# Side-chain swaps in a minibinder for a universal stress protein

The target is a universal stress protein from Carnobacteriaceae.

Target sequence: MLDTQQYQGILIAIDGSESSENALNKAIKIAERNHAELIIAHVFDVNSYALGMIDTAGINTLDATGIDVDKERMKKLLEEYKLKAKEHGIEKVQAIMAQGTPKITLAEGIPKDYQVDLIVVGQTGMNAVERWMMGSVSEYIIRNAPCDVLVVRNKKQDKEVEND

Starting binder sequence: SDDDDDELNFYIPVNRDGKLTLIITELDREVKDGIIYYLFEIEDDDGKTYEVDIEIDKDEIDNLQLIKEKVLKKYEELQ

Co-folded model of the target and the binder:
Amino acid sequence: MLDTQQYQGILIAIDGSESSENALNKAIKIAERNHAELIIAHVFDVNSYALGMIDTAGINTLDATGIDVDKERMKKLLEEYKLKAKEHGIEKVQAIMAQGTPKITLAEGIPKDYQVDLIVVGQTGMNAVERWMMGSVSEYIIRNAPCDVLVVRNKKQDKEVEND
Amino acid sequence: SDDDDDELNFYIPVNRDGKLTLIITELDREVKDGIIYYLFEIEDDDGKTYEVDIEIDKDEIDNLQLIKEKVLKKYEELQ
């Protein structure tokens, strides 16, 4: 028999996509209702960034690496999301930037360290490469997390079609 | 009815004992007169799928535990 458990710690995984922003909006509403702490996290997969930097390089300059630019971009995004959560009445909100293997960090590392009892993720990521990673990340989290997982699907925002 | 399904939520409860894992997928949602009518698909550990309907007051839309309880109750009734 499941206890009536209010969620106390909610993790929302962010990758900059519209999918993850939709998931954040839902996580904020859930956190508000539960008076929960909201942990907004992004995990840098260092291997993906390193491969991109080497492939561009022929010329590898450490002082101008795309990794530093991407980290600053995500830092600003996480601060924007933290402010958004506070504007919606979330009293306890943290932004976390981590490095490692995203699926393991999100499913096992952060939840243990921050006593997360609900993980919220978007359905898919961005382009083909990042979409790949988010799909397998979501699947891994569903199968391996020690707590409930909510996957937030995109709205049907394809403008093209009523294929319609 | 039709143009207001602008958000599909994918809900997957994990049994904290690790014994029962269901994949719960929102197939459709209709909001009428302050009530949300969900249609969910449930996939269990055996790969069997079920469809269930639940009703939630609109102000409970972010009460995931209530939604989970109602879905689980419907799942148990089908066993």

All structures and effects on binding here are computed predictions, presumably reasonable but never measured.

1. What is the predicted impact of swapping the binder's aspartate 62 to isoleucine? Predicted binding strength falls sharply, so the starting design remains the parent sequence. Asp62, in a loop, forms a salt bridge with target Lys26 and rests against Lys29. Isoleucine cannot pair with a charge, which may explain why the variant has no reliable docking position.

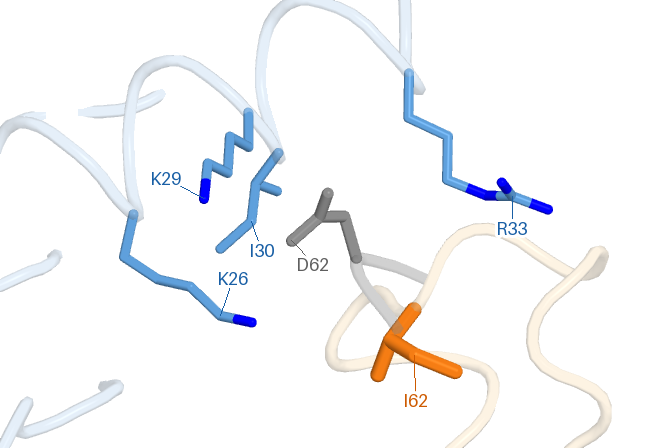
Aspartate 62 (gray) to isoleucine (orange), overlaid on the parent pose, with target Lys26 and Lys29 in blue. Dashes in these pictures mark polar contacts in a single prediction; some don't hold up in repeat predictions, and the text doesn't count them.

2. Does swapping phenylalanine 10 to aspartate, glutamine 65 to asparagine and lysine 68 to tyrosine damage the interface? Yes, predicted binding suffers badly. In the parent sequence, Phe10 grazes target Leu150, Gln65 hydrogen-bonds to target Gln5, and Lys68 pairs with target Asp148. The variant cannot be placed confidently, and no single swap can be blamed.

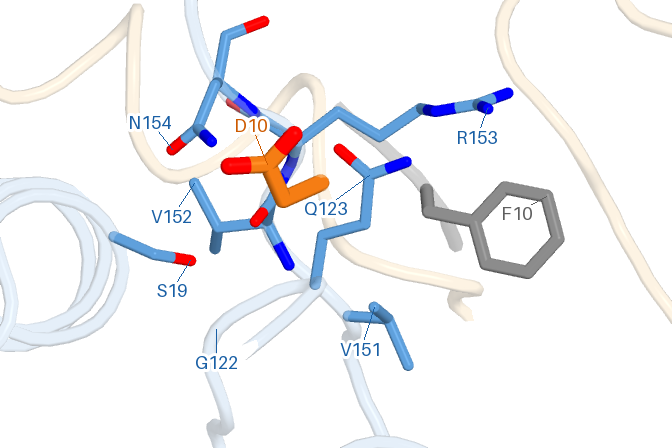
Phenylalanine 10 to aspartate, overlaid on the parent pose, near target Val151 and Arg153.

3. With budget only for variants that improve binding, does proline 13 to alanine qualify? It does: predicted binding rises greatly, and this becomes the parent sequence. Pro13, in the first strand, only brushes target Asp148 and Val149. Ala13 touches target Ile142 and forms a backbone hydrogen bond with Val149, plausibly because it has the amide hydrogen that proline lacks. The binder shifts, gaining contacts with target Asn22, Asn154 and Lys155.

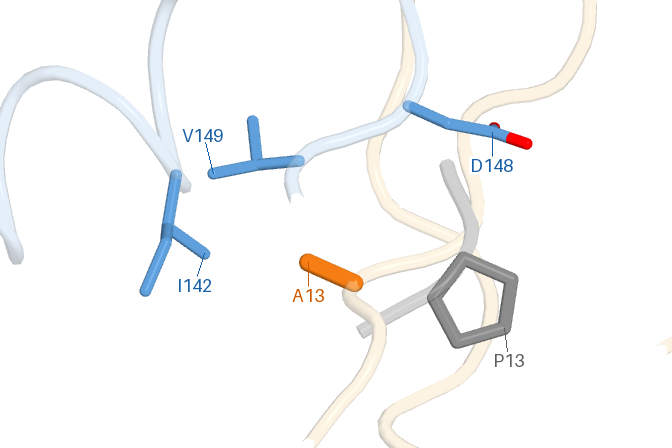
Proline 13 to alanine, with target Ile142, Asp148 and Val149.

4. Would you expect aspartate 4 to glutamate, leucine 8 to isoleucine and asparagine 9 to serine to destabilise the complex? No, it is predicted to be stabilised, and all three join the parent sequence. Glu4, in the first helix, reaches target Lys29 for a salt bridge that the shorter aspartate lacks. Ile8 keeps target Val152 while trading Asn22 and Asn154 for Lys26, and Ser9 preserves the hydrogen bonds to target Arg153. The new charge pair may help, but it is not tested alone.

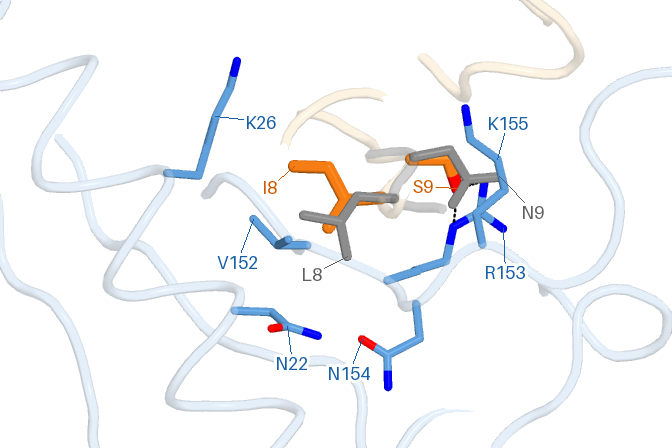
Leucine 8 to isoleucine and asparagine 9 to serine, with target Lys26, Val152 and Arg153.

5. How does glutamine 65 to tryptophan affect binding strength? Predicted strength is about the same, and the swap is not kept. Both side chains, on the second helix, lie against target Gln5, Gln6 and Tyr7. A hydrogen bond to target Asn34 gives way to one with the Gln5 backbone, apparently an even trade.

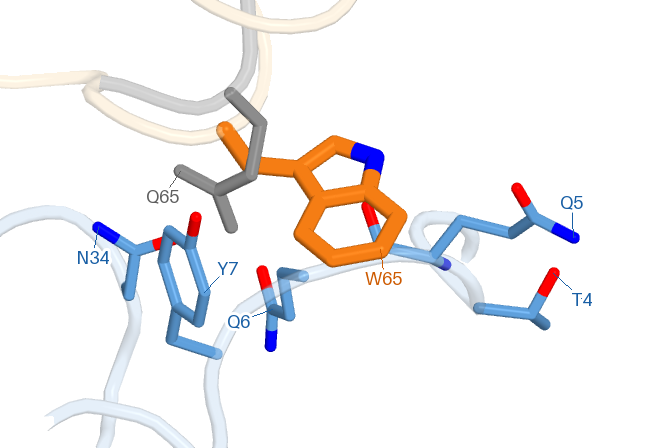
Glutamine 65 to tryptophan, with target Gln5, Gln6, Tyr7 and Asn34.

6. Can you tell whether phenylalanine 10 to glutamine damages the interface? Yes, modelled binding suffers greatly. Phe10 now sits against target Leu150, which polar glutamine hardly reaches, suggesting that this spot needs a hydrophobic partner. Binder Asp5 also loses its salt bridge to target Lys26.

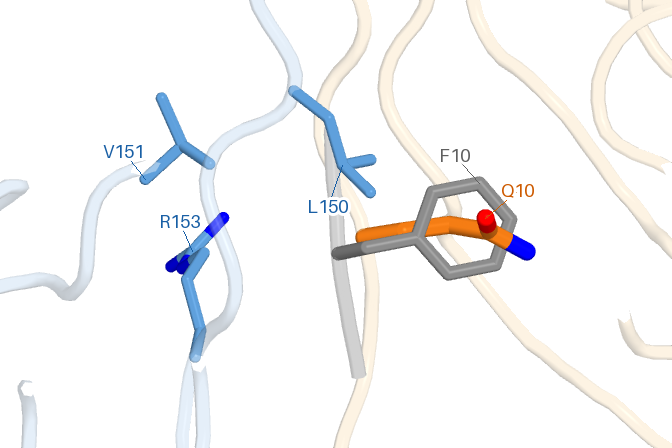
Phenylalanine 10 to glutamine, with target Leu150 and Val151.

7. If only improvements are affordable, do phenylalanine 10 to asparagine, glutamate 60 to lysine and lysine 73 to leucine qualify? They don't; predicted binding drops steeply. Asn10 gives up target Leu150, and Lys60 reverses the charge that pairs with target Arg33. Either loss could outweigh Leu73's new contact with target Leu2.

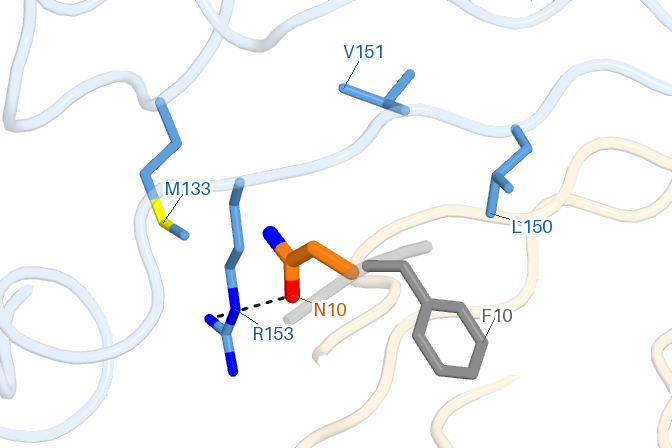
Phenylalanine 10 to asparagine, with target Leu150, Val151 and Arg153.

8. Would valine 14 to lysine, glutamine 65 to tyrosine and glutamate 69 to histidine destabilise the complex? Yes, the prediction is a far less stable complex. Lys14 gains a hydrogen bond to target Ala145, Tyr65 loses the one to target Asn34, and His69 finds no lasting partner. The binder shifts and its first helix loses salt bridges, possibly cancelling the local gains.

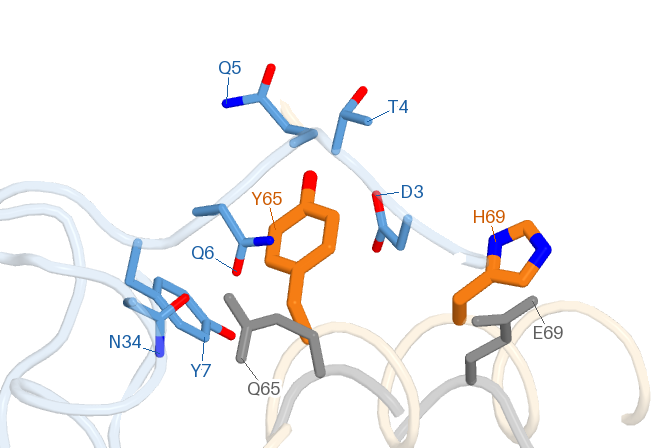
Glutamine 65 to tyrosine and glutamate 69 to histidine, with target Thr4, Gln5, Tyr7 and Asn34.

9. What is the impact of alanine 13 to glutamate, leucine 64 to valine and glutamine 65 to glutamate? Computed binding strength decreases greatly. Glu13 loses target Ile142 and the backbone bond to Val149. Leu64 nestles among target Tyr7, Ile30, Leu118 and Leu150, whereas the shorter valine reaches only Tyr7 and Ile30. Glu65 still bonds to target Asn34, so the other swaps seem likelier causes.

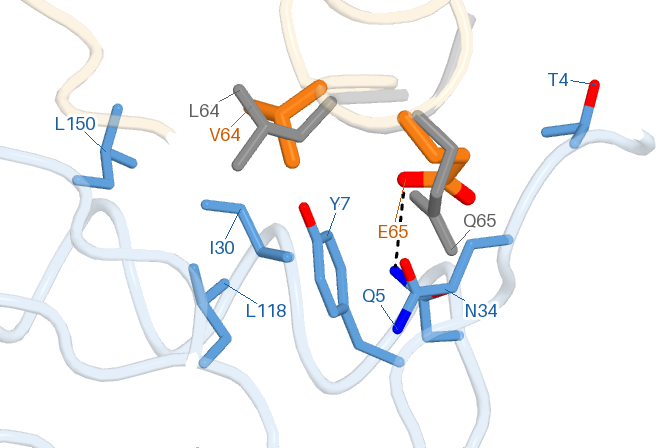
Leucine 64 to valine and glutamine 65 to glutamate, with target Tyr7, Ile30, Asn34, Leu118 and Leu150.

10. Does glutamate 7 to aspartate harm the interface? No, predicted binding holds, though the parent sequence keeps Glu7. Both residues bond to target Lys155 backbone to backbone, so side-chain length probably matters little.

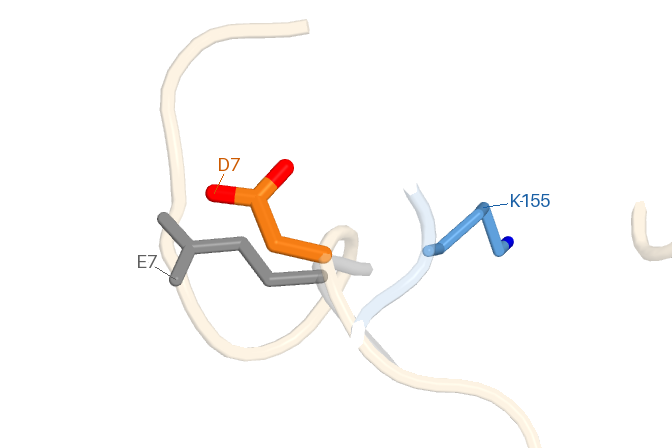
Glutamate 7 to aspartate, with target Lys155.

11. On a budget reserved for better binding, do tyrosine 11 to asparagine, arginine 29 to alanine and aspartate 62 to leucine qualify? They don't; expected binding goes far down. Asn11 keeps the backbone bond to target Val151 but loses the ring's reach to Ile142 and Arg153. Leu62 forfeits the salt bridge to target Lys26. Removing binder Arg29 from beside target Lys155 may ease repulsion, but evidently does not compensate.

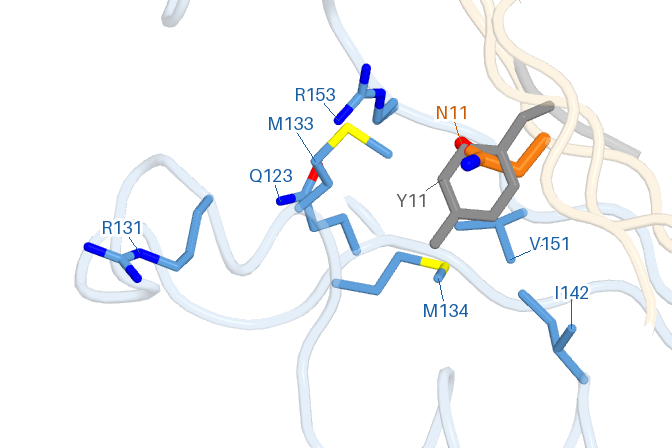
Tyrosine 11 to asparagine, with target Met134, Ile142, Val151 and Arg153.

12. Would you expect glutamate 69 to glutamine to destabilise the complex? No, predicted stability stays about level, and the swap is left behind. Glu69 skims target Thr4, while Gln69 hydrogen-bonds to the backbone of target Asp3. A bond so near the chain's end may be worth little.

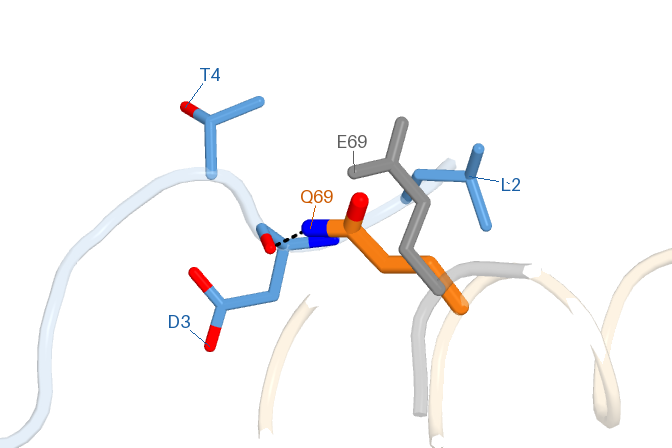
Glutamate 69 to glutamine, with target Asp3 and Thr4.

13. What do isoleucine 8 to glutamate, alanine 13 to leucine and phenylalanine 40 to tyrosine do to binding strength? It is predicted to fall sharply. Glu8 loosens isoleucine's hold on target Lys26 and Val152, and position 40 stays off the interface. Leu13 keeps its backbone bond and adds packing against target Val149, but the binder shifts and its first helix loses salt bridges. Charge at 8 or bulk at 13 could be responsible.

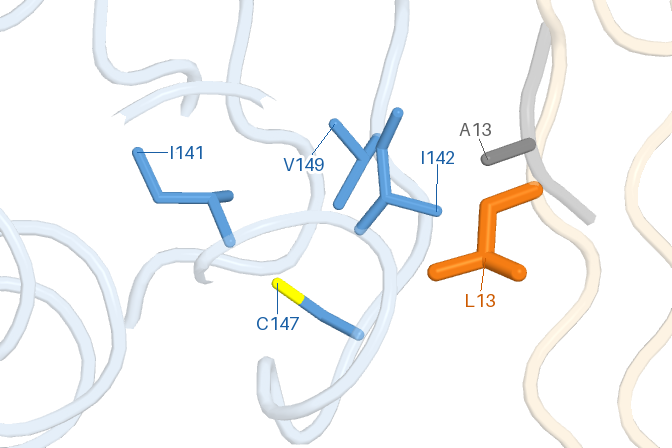
Alanine 13 to leucine, with target Ile142 and Val149.

14. Is the interface damaged by isoleucine 12 to methionine, arginine 29 to tyrosine and glutamate 69 to tyrosine? Yes, computed binding suffers heavily. These previously little-engaged positions gain contacts with target Asp148, Lys156 and Leu2 respectively, which does not explain the decline. The loss of salt bridges from binder Glu4 and Asp5 might.

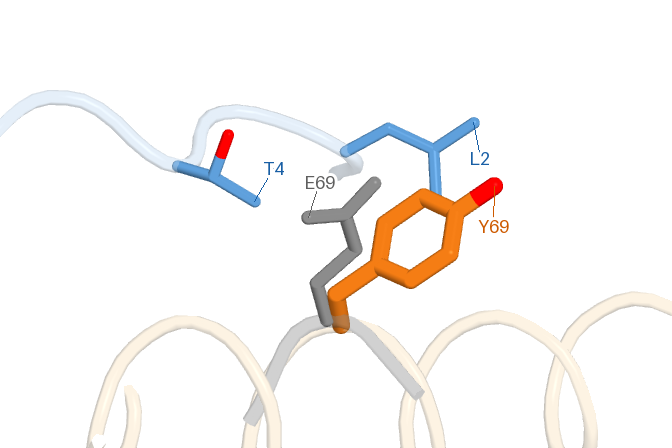
Glutamate 69 to tyrosine, with target Leu2 and Thr4.

15. If only stronger binders are funded, do isoleucine 8 to glutamate, alanine 13 to leucine and asparagine 15 to proline qualify? They don't; predicted binding plunges. Glu8 loses target Val152, Pro15 loses asparagine's hydrogen bonds to target Ala145 and Asp148, and Leu13 lacks the backbone bond to target Val149. The binder shifts, perhaps partly because proline disrupts strand pairing.

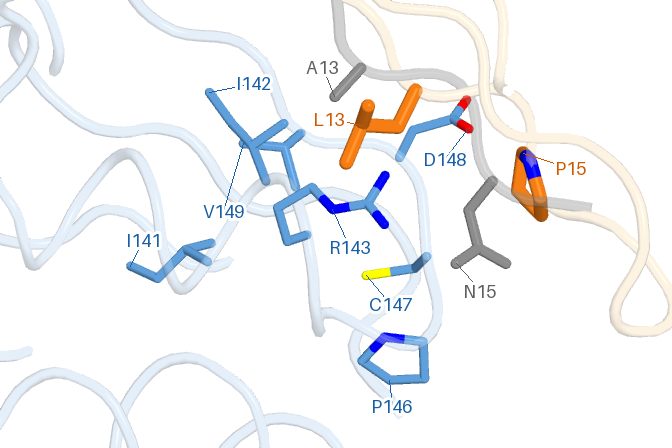
Alanine 13 to leucine and asparagine 15 to proline, with target Ile142, Cys147, Asp148 and Val149.

16. Should alanine 13 to isoleucine, threonine 25 to glutamate and glutamate 43 to methionine destabilise the complex? Yes, it is modelled as less stable. Ile13 retains alanine's contacts and adds packing against target Val149, Glu25 gains salt bridges with target Arg131 and Arg153, and position 43 remains unengaged. These contacts leave the decline unexplained.

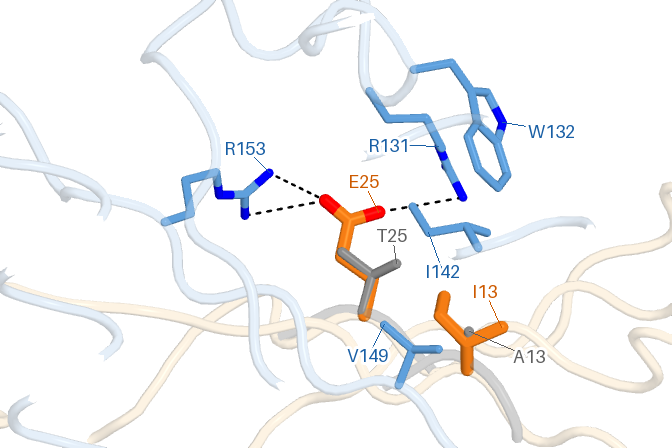
Alanine 13 to isoleucine and threonine 25 to glutamate, with target Arg131, Ile142, Val149 and Arg153.

17. How does binding respond to phenylalanine 10 to isoleucine, asparagine 15 to methionine and glutamine 65 to tryptophan? Predicted strength is essentially unaffected, and the parent sequence stands. Ile10 preserves the contact with target Leu150, consistent with a need for hydrophobicity. Met15 loses the bond to target Ala145 but keeps Cys147 and Asp148, while Trp65 again covers target Gln5 to Tyr7.

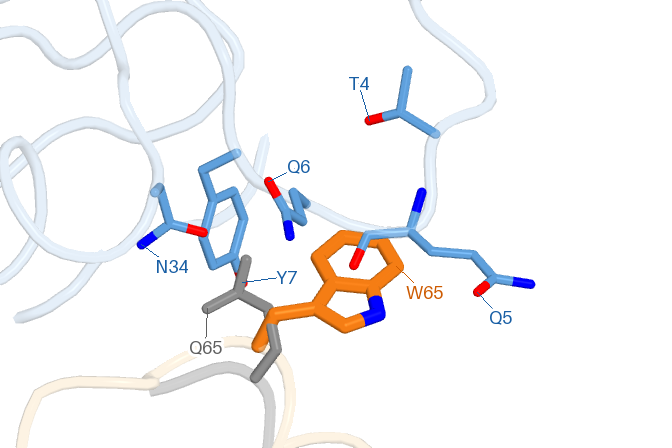
Glutamine 65 to tryptophan, with target Gln5, Gln6 and Tyr7.

The best design is variant 4, which carries Glu4, Ile8, Ser9 and Ala13 and is predicted to bind far better than the start.

Final binder sequence: SDDEDDEISFYIAVNRDGKLTLIITELDREVKDGIIYYLFEIEDDDGKTYEVDIEIDKDEIDNLQLIKEKVLKKYEELQ

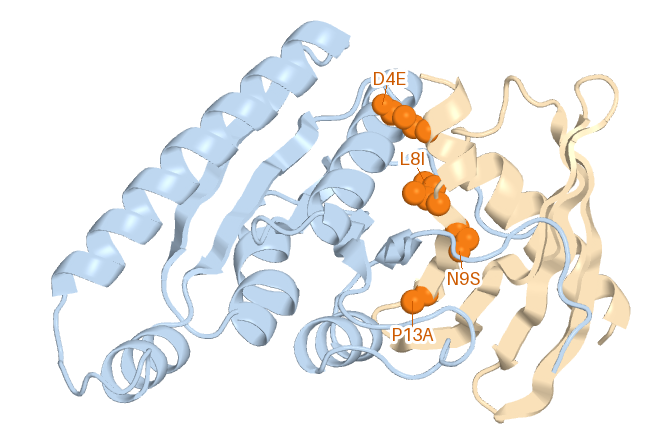
The final complex, with the target pale blue, the binder pale orange and the changed side chains as orange spheres.

The predictions favor a binder strand whose positions 9, 11 and 13 pair with the backbone of target Arg153, Val151 and Val149. Along it, they prefer small alanine at 13, hydrophobic residues at 8 and 10, and tyrosine at 11. Elsewhere they favor Leu64 in the hydrophobic patch around target Ile30 and Leu150, acidic residues at 4, 5, 60 and 62 facing target Lys26, Lys29 and Arg33, and Lys68 opposite target Asp148. Several of these preferences rest only on contacts or combined swaps. Binder positions 7, 65 and 69 tolerate some change.

The clearest things to avoid in the binder are proline at 13, a polar residue at 10 and a hydrophobic replacement for Asp62. Larger residues at 13 also look unfavorable, though they appear only alongside other swaps.